The target is a helix-turn-helix transcriptional regulator from Sporosarcina.

Target sequence: MISENGVPFYLIQTLHSLRLKYGMNSIDLAERIGVSLTTYEEWEKDSSAISFNHMLKLEEVFQMPSKYIYFGKDITLSNPERTNRK

Starting nanobody, numbered sequentially like the target: EVQLVESGGGLVQPGGSLRLSCAASDYTISDDDIGWYRQAPGKGREFVAAITSGGSTEYADSVKGRFTISRDNSKNTVYLQMNSLRAEDTAVYYCAARRLDYYGPVYWGQGTQVTVSS

Backbone model:
Amino acid sequence: MISENGVPFYLIQTLHSLRLKYGMNSIDLAERIGVSLTTYEEWEKDSSAISFNHMLKLEEVFQMPSKYIYFGKDITLSNPERTNRK
Amino acid sequence: EVQLVESGGGLVQPGGSLRLSCAASDYTISDDDIGWYRQAPGKGREFVAAITSGGSTEYADSVKGRFTISRDNSKNTVYLQMNSLRAEDTAVYYCAARRLDYYGPVYWGQGTQVTVSS
């Protein structure tokens, strides 16, 4: 299944999964982004609150184009059927 | 594949104005948050302005007071009105859309060149 931006859905990663993939802890990651730990932890619960300015910082930190990063309210990406496309 | 298409770029003198458009064919962007970014030669991409689906706006400090982002959902289009253009505004301008679906994907356009030169 391919998202409307041309990326296969299984390649789109949450912040949580990216952090674990790179072996980073939340404290260091928040510092690299330039936000409080509390702010970063809230983003892992709901990434739709992340400003467009911070999207560029996340691309830099994860070395990953934002088209591969999930920005949304539903962090349960383990069930991709819930994203049924029209 | 959904693609965003920027238009309205061009060559303009310092102090001039341009209006950029960001539109999608076969895809309704009215529920998306839309942002504009730019990239000058030899520089990293930088944030310019954003507008949420609810109409809230955000601007980079370097463009506040000169640029205005707006949306017209009846035309499925977001605009960036750029006034009082300066040489440092020269860049390729990209729009991006953030869908609030299950995967929250970000869509990017191919860019439109803005050149501010006398």
């Amino acid at each position: 299944m391919i998202s409307e931006n041309g990326v296969p859905f299984y390649l789109i990663q949450t912040l949580h999964s990216l952090r674990l993939k790179y072996g980073m802890n939340s404290i260091d990651l928040a510092e690299r982004i330039g936000v409080s730990l509390t702010t970063y932890e809230e983003w892992e619960k709901d990434s739709s609150a992340i400003s467009f300015n911070h999207m560029l910082k996340l691309e830099e930190v994860f070395q990953m184009p934002s088209k591969y990063i999930y920005f949304g309210k539903d962090i349960t990406l383990s069930n991709p059927e819930r994203t049924n496309r029209k | 594949e959904v693609q965003l298409v920027e238009s309205g770029g061009g060559l303009v003198q310092p102090g001039g104005s341009l209006r950029l458009s960001c539109a999608a064919s076969d895809y309704t962007i009215s529920d998306d948050d839309i942002g504009w970014y730019r990239q000058a030669p030899g520089k990293g991409r930088e944030f310019v302005a954003a507008i949420t689906s609810g109409g809230s706006t955000e601007y980079a400090d370097s463009v506040k007071g000169r640029f205005t982002i707006s949306r017209d959902n009846s035309k499925n289009t977001v605009y960036l009105q750029m006034n009082s253009l300066r040489a440092e505004d020269t860049a390729v301008y990209y729009c991006a859309a953030r869908r609030l679906d299950y995967y929250g994907p970000v869509y990017w356009g191919q860019g439109t060149q803005v050149t501010v030169s006398s």

All structures and effects on binding described here are computed predictions rather than measurements.

## Round 1: position 33

The binder variant Asp33 to Ile is predicted to bind the target less well than the starting sequence. Asp33, in CDR1, rests against the target's Phe52. A hydrophobic residue might seem a better neighbour for an aromatic ring, but the variant cannot be placed reliably on the target, so its contacts offer no explanation. The edit is discarded.

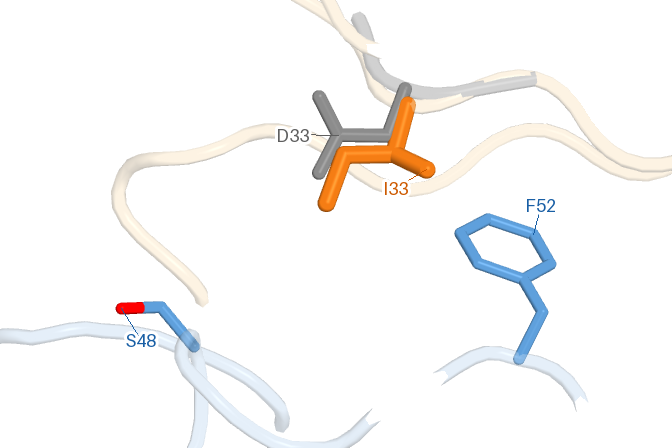
Asp33 to Ile, overlaid on the earlier pose near target Ser48 and Phe52, with the old side chain gray, the new one orange and target residues blue. Here and below, any dashes link polar atoms that lie close in one sampled model; the discussion ignores those that don't recur across predictions.

## Round 2: positions 58 and 103

With Glu58 to Ser and Tyr103 to Glu, predicted recognition of the target is poorer. Glu58 in CDR2 only grazes target residues Ser51, Phe52 and Asn53, while Tyr103 in CDR3 lies against the target's Phe9 and Tyr70. A carboxylate may be unwelcome beside these rings, but the variant's position is uncertain and the edits are not separated. Neither is kept.

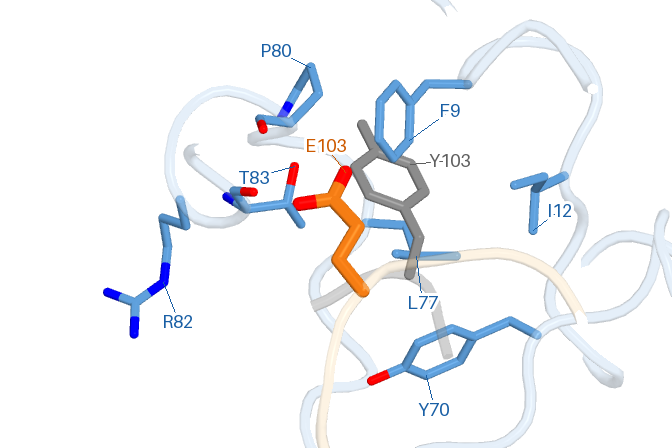
Tyr103 to Glu, overlaid on the earlier pose near target Phe9, Tyr70 and Leu77.

## Round 3: positions 100 and 103

If Leu100 to Arg and Tyr103 to Ser are applied, binding is expected to weaken. Both lie in CDR3, where Leu100 meets the target's Ser48 and Tyr103 meets its Phe9 and Tyr70. No dependable arrangement emerges for the variant, so the loss can be assigned only to this pair in this background. The parent sequence stands.

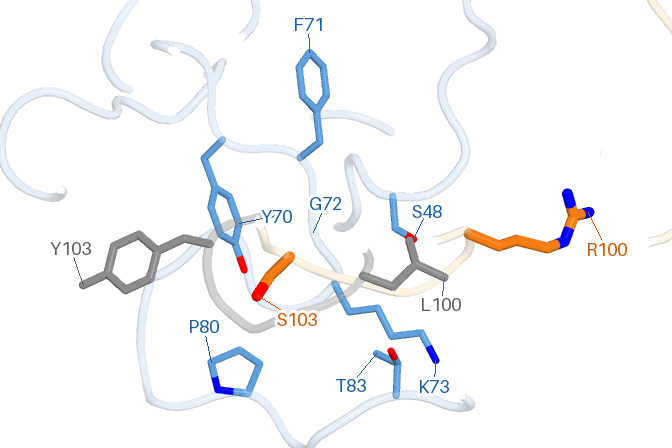
Tyr103 to Ser and Leu100 to Arg, with target Ser48, Tyr70, Phe71 and Lys73.

## Round 4: position 103

For Tyr103 to Phe, modelled affinity is similar to that of the parent sequence. The ring keeps its contact with the target's Phe9 and exchanges Tyr70 for Leu77, Pro80 and Glu81. The hydroxyl therefore appears dispensable, although removing it brings no advantage, and the edit is not retained.

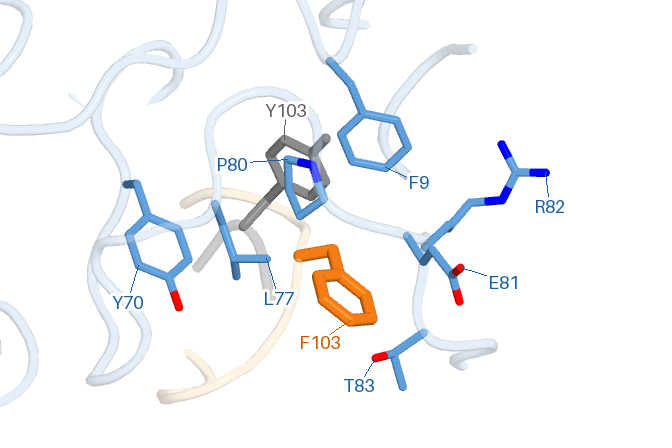
Tyr103 to Phe, with target Phe9, Tyr70, Leu77, Pro80 and Glu81.

## Round 5: positions 98 and 102

Under Arg98 to His and Tyr102 to Gln, predicted affinity falls. In CDR3, Arg98 hydrogen-bonds to the target backbone at Ser48 and Ile50 and lies against Phe52 and Phe71, whereas Tyr102 merely brushes the target's Tyr70. Histidine is probably too short to take over arginine's role, though the variant has no trustworthy pose to confirm this. Both edits are dropped.

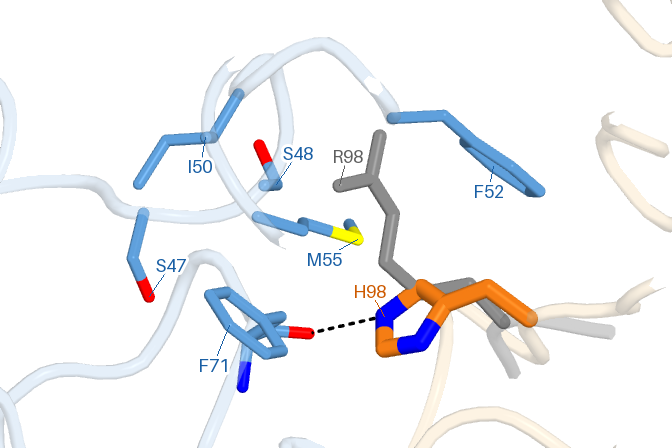
Arg98 to His, with target Ser48, Ile50, Phe52 and Phe71.

## Round 6: positions 99, 100 and 105

Carrying Arg99 to Ser, Leu100 to Arg and Pro105 to Leu, the binder is predicted to bind better than the parent sequence. Position 99 gives up a salt bridge to the target's Glu4 and position 100 its contact with Ser48, and neither finds a stable new partner. Where Pro105 only skimmed the target's Ser3 and Asn5, leucine settles against Ser3, Glu4 and Asn5. Closer packing on this N-terminal loop may outweigh the losses, but no edit is isolated. All three CDR3 edits enter the parent sequence.

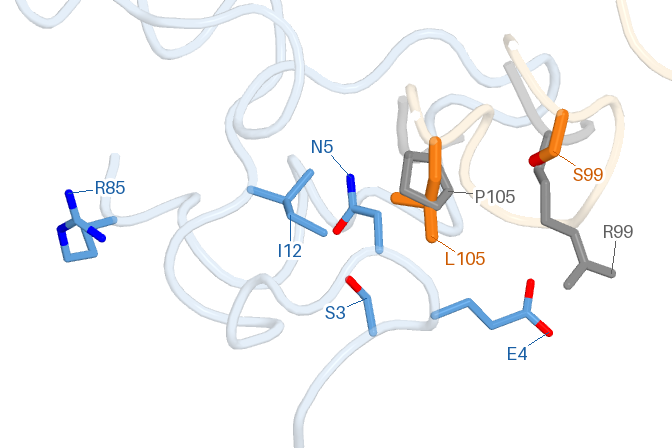
Pro105 to Leu and Arg99 to Ser, with target Ser3, Glu4 and Asn5.

## Round 7: positions 34, 102 and 105

The variant with Ile34 to Asn, Tyr102 to Phe and Leu105 to Met is predicted to bind less well. Position 34 in CDR1 stays marginal to the target's Phe52, which gains a contact from binder Ala96, and Phe102 reaches the target's Glu4. Met105 touches target Ser3 and Ile12 but no longer Glu4 or Asn5. Asn5 also loses its contact with binder Glu1 and its hydrogen bond with the backbone of binder Val106. This looser hold on Asn5 may explain the decline, and the edits are discarded.

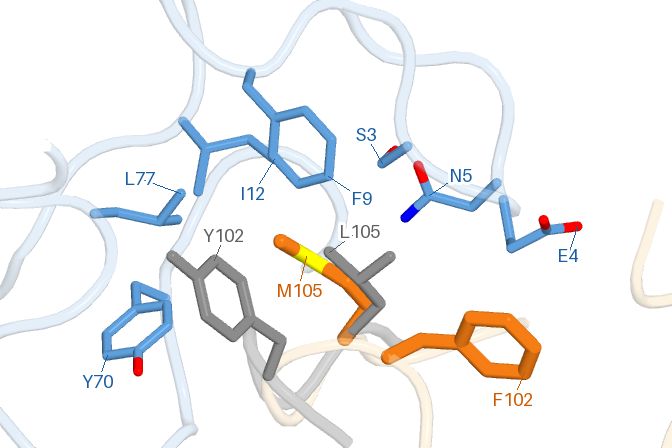
Leu105 to Met and Tyr102 to Phe, with target Ser3, Glu4, Asn5 and Ile12.

## Round 8: position 27

With Tyr27 to Trp, predicted recognition of the target is essentially unchanged. Neither ring at this CDR1 position makes lasting contact with the target. Elsewhere, binder Tyr102 gains contact with target Glu4 and binder Leu105 with target Ile12, without evident benefit. The parent sequence keeps tyrosine.

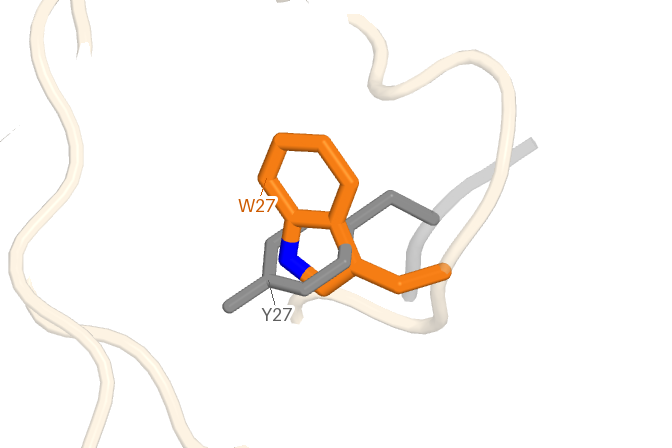
Tyr27 to Trp, with no target residue close enough to be drawn.

## Round 9: positions 33, 50 and 101

If Asp33 to Tyr, Ala50 to Pro and Asp101 to Glu are applied, binding is expected to drop sharply. Asp33 and the CDR2 residue Ala50 both border the target's Phe52, while Asp101 has no regular partner. A bulky ring and a backbone-constraining proline could distort the surface that receives Phe52, but the variant is not placed with any confidence. None of the edits is kept.

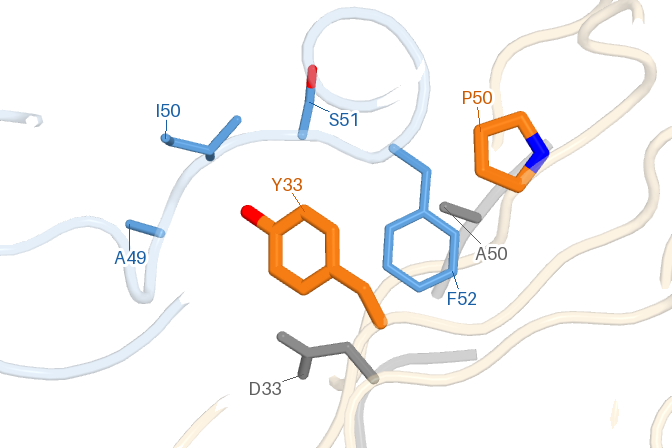
Asp33 to Tyr and Ala50 to Pro, with target Ile50, Ser51 and Phe52.

## Round 10: position 33

For Asp33 to Val, modelled affinity is lower than that of the parent sequence. As with isoleucine, no reliable complex is obtained. These two single edits suggest that a branched hydrophobic residue cannot replace aspartate beside the target's Phe52, although the contacts do not reveal why. Asp33 stays.

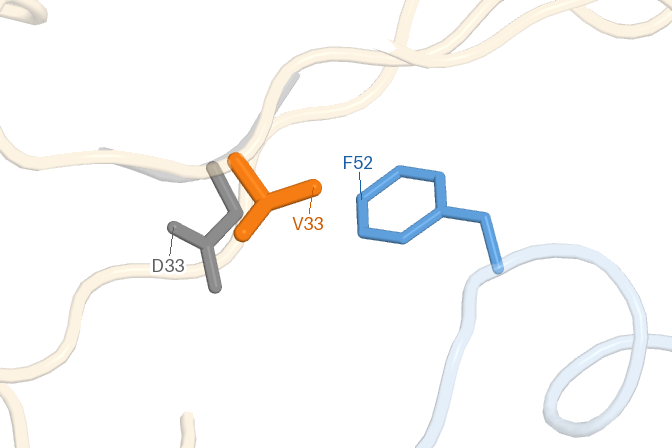
Asp33 to Val, beside target Phe52.

## Round 11: positions 50, 98 and 102

Under Ala50 to Lys, Arg98 to Pro and Tyr102 to Asp, predicted affinity falls steeply. Proline cannot supply the side-chain hydrogen bonds of Arg98 or its reach across target Phe52, Met55 and Phe71, and lysine puts a long, charged chain where alanine adjoins Phe52. Tyr102 has only glancing contacts to lose. Either of the first two edits could be responsible, but the pose is unresolved. The variant is set aside.

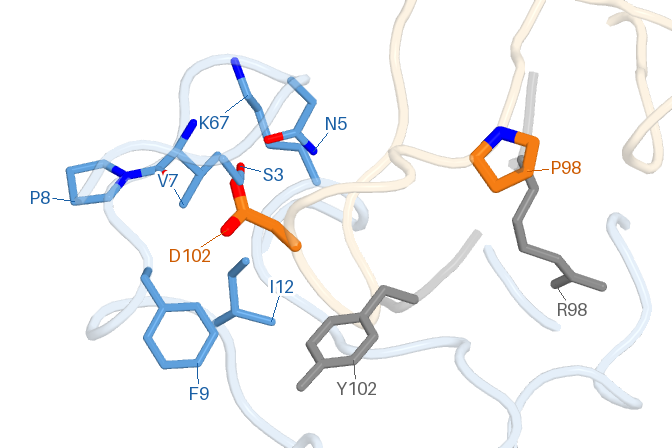
Arg98 to Pro and Tyr102 to Asp, overlaid on the earlier pose, with target Ser3, Asn5, Phe9 and Lys67.

## Round 12: positions 33 and 107

Carrying Asp33 to Val and Tyr107 to His, the binder is predicted to bind worse than the parent sequence. Tyr107, at the end of CDR3, lies against the target's Glu4 and Asn5, and the variant's own contacts cannot be established. Because Val33 is already unfavourable alone, the result says little about histidine. Neither edit is retained.

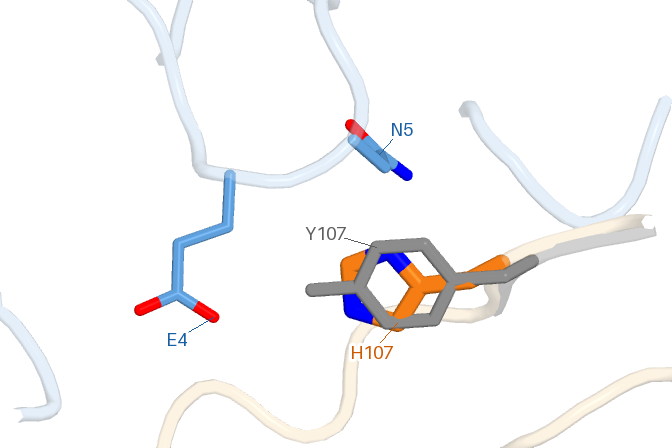
Tyr107 to His, with target Glu4 and Asn5.

## Round 13: positions 33 and 58

The variant with Asp33 to Tyr and Glu58 to Tyr is predicted to bind much less well. Both edits add large rings near the target's Phe52, and no credible pose results. Tyr33 now features in two large losses, which suggests crowding, although it is never tested alone. The parent sequence is unchanged.

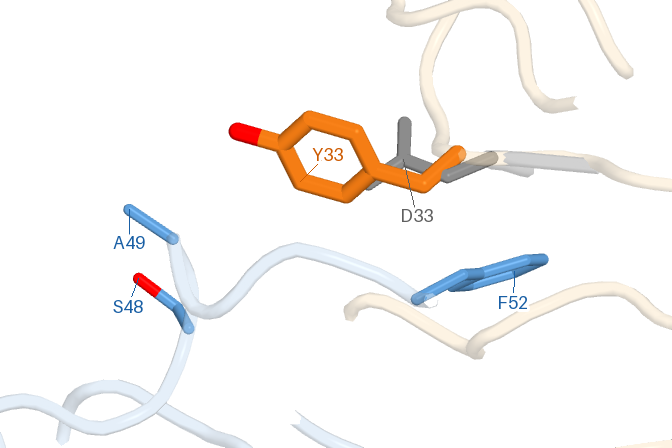
Asp33 to Tyr, with target Ser48, Ala49 and Phe52.

## Round 14: positions 34, 35 and 105

With Ile34 to Trp, Gly35 to Tyr and Leu105 to Phe, predicted recognition is far poorer. Ile34 and Gly35 sit at the fringe of the target's Phe52, and Leu105 fits against its Ser3, Glu4 and Asn5. Three larger side chains may overfill these sites or disturb the nanobody's fold, but without a dependable pose this remains conjecture. All three are dropped.

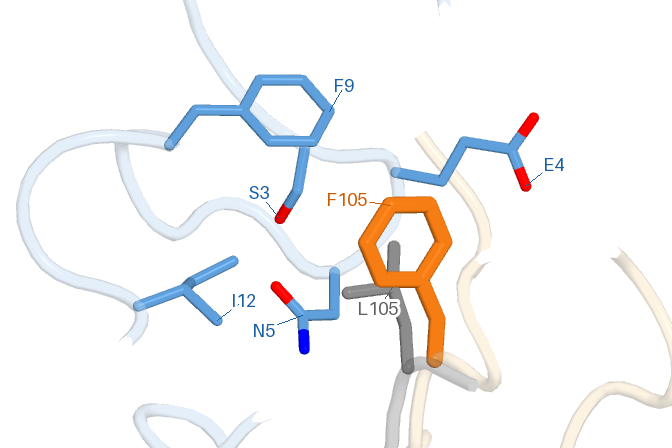
Leu105 to Phe, with target Ser3, Glu4, Asn5 and Ile12.

## Round 15: position 103

If Tyr103 to Ser is applied, binding is expected to strengthen. Serine gives up the ring's packing with target Phe9 and Tyr70 and only skims Glu4 and Tyr70. The backbone hydrogen bond to target Phe71 passes from position 103 to Gly104, binder Val2 gains one with target Glu4, and Leu105 reaches target Ile12, while binder Arg45 loses contact with target Leu56. A small, neutral residue may let CDR3 seat differently. Ser103 and Arg100 were unfavourable together in round 3, so the benefit seems to depend on Ser99, Leu105 or both. The edit joins the parent sequence.

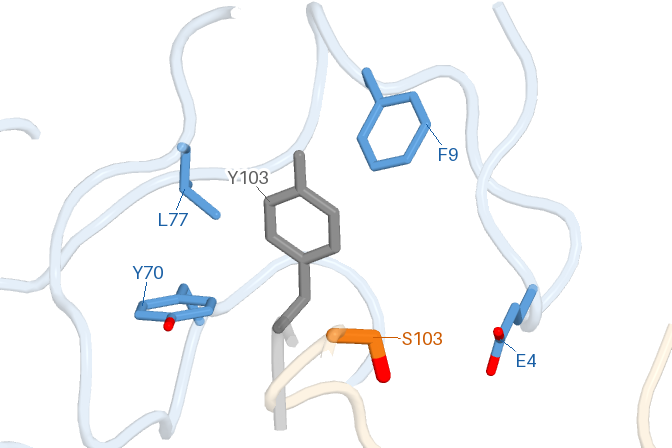
Tyr103 to Ser, with target Glu4, Phe9, Tyr70 and Leu77.

## Round 16: positions 54, 98 and 104

For Gly54 to Thr, Arg98 to Lys and Gly104 to Pro, modelled affinity is lower. Position 54 in CDR2 remains off the interface. Lys98 preserves the hydrogen bonds to target Ser48 and Ile50 and the contact with Phe52, but loses Met55 and Phe71. Pro104 keeps its backbone bond and adds packing with target Tyr70 and Phe71. Binder Tyr37 and Ala96 also gain contacts, while Val106 leaves target Ser66. Arginine's broad guanidinium group may cover this patch better than lysine does, though the edits are not separated. None is kept.

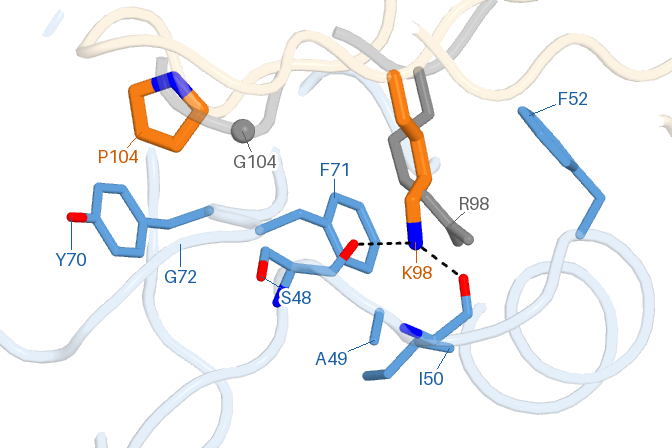
Arg98 to Lys and Gly104 to Pro, with target Ser48, Ile50, Phe52, Tyr70 and Phe71.

## Round 17: positions 27 and 105

Under Tyr27 to Trp and Leu105 to Val, predicted affinity rises. Unlike tyrosine, Trp27 engages the target, at Glu4 and Arg85. Val105 adds target Ser3 and Glu4 to leucine's contacts with Asn5 and Ile12. Glu4 trades a hydrogen bond with binder Tyr107 for one with Ser103 and gains packing from Val2, while binder Asp101 forms a salt bridge with target Lys73. Since Trp27 alone was neutral in round 8, the compact valine or the earlier Ser103 may help bring it within reach. Both edits are carried forward.

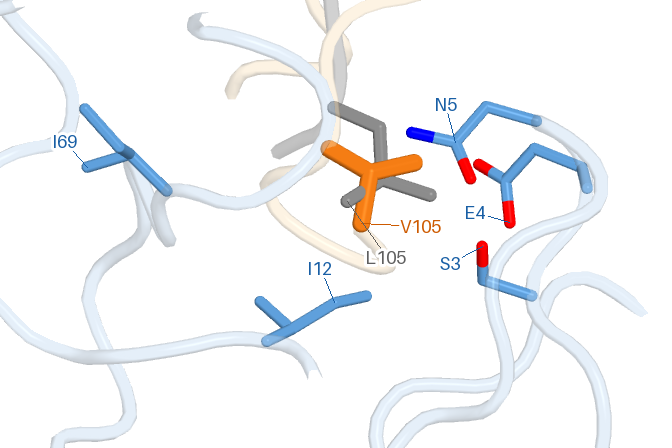
Leu105 to Val, with target Ser3, Glu4, Asn5 and Ile12.

## Round 18: positions 27 and 99

Carrying Trp27 to Tyr and Ser99 to Arg, the binder is predicted to bind worse than the parent sequence. Tyr27 loses the contacts with target Glu4 and Arg85, and Arg99 only brushes target Phe71 without recovering its original salt bridge. Binder Tyr102 gains target Tyr70 and Asp74, but the Asp101 salt bridge disappears, as do the links from Ser103 and Val105 to Glu4. The two reversions together appear to loosen the hold on Glu4, and neither is adopted.

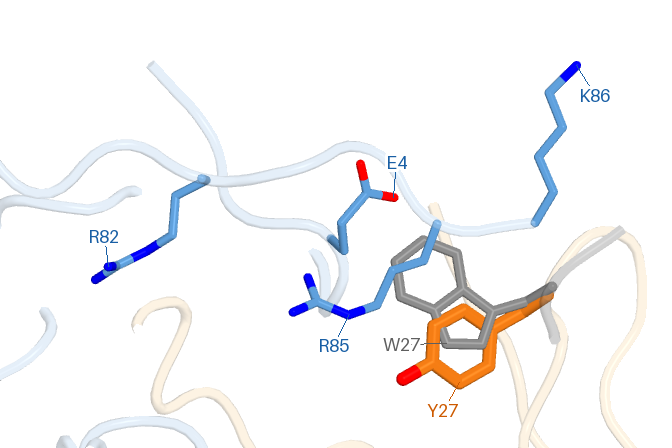
Trp27 to Tyr, with target Glu4, Arg82, Arg85 and Lys86.

## The resulting design

The best design is that of round 17, which differs from the start by Tyr27 to Trp, Arg99 to Ser, Leu100 to Arg, Tyr103 to Ser and Pro105 to Val. It is predicted to bind far better than the starting nanobody, with moderate confidence in the modelled interface.

Final sequence: EVQLVESGGGLVQPGGSLRLSCAASDWTISDDDIGWYRQAPGKGREFVAAITSGGSTEYADSVKGRFTISRDNSKNTVYLQMNSLRAEDTAVYYCAARSRDYSGVVYWGQGTQVTVSS

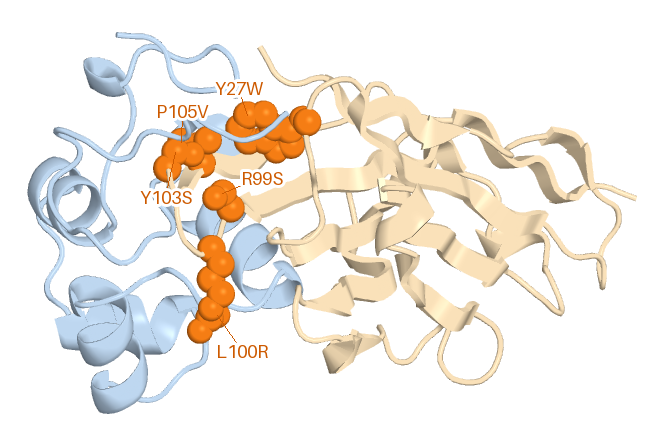
The final complex, with the target pale blue, the binder pale orange and the side chains that differ from the start as orange spheres.

The predictions favor a conserved site for the target's Phe52, formed by binder Asp33, Tyr37, Phe47, Ala50 and Arg98, with framework Arg45 pairing with target Glu59 nearby. Aspartate is preferred at 33, and every variant that replaces Ala50 or Arg98 fares worse, though always with other edits present. Arginine suits 98 by combining hydrogen bonds to the target backbone with packing across Phe52, Met55 and Phe71.

They also favor a close fit around the target's Ser3, Glu4 and Asn5. In combination, this means a compact aliphatic residue at binder position 105, serines at 99 and 103, and tryptophan at 27, with Gly104 and Val106 providing backbone hydrogen bonds to target Phe71 and Asn5. At the edges, binder Asp32 and Asp101 complement the target's Arg85 and Lys73. The changes to avoid are branched hydrophobic residues at 33 and, less certainly, added bulk around Phe52 or larger side chains at 105. Edits at 27 and 103 need to be judged in context, since their predicted effects vary with the rest of CDR3.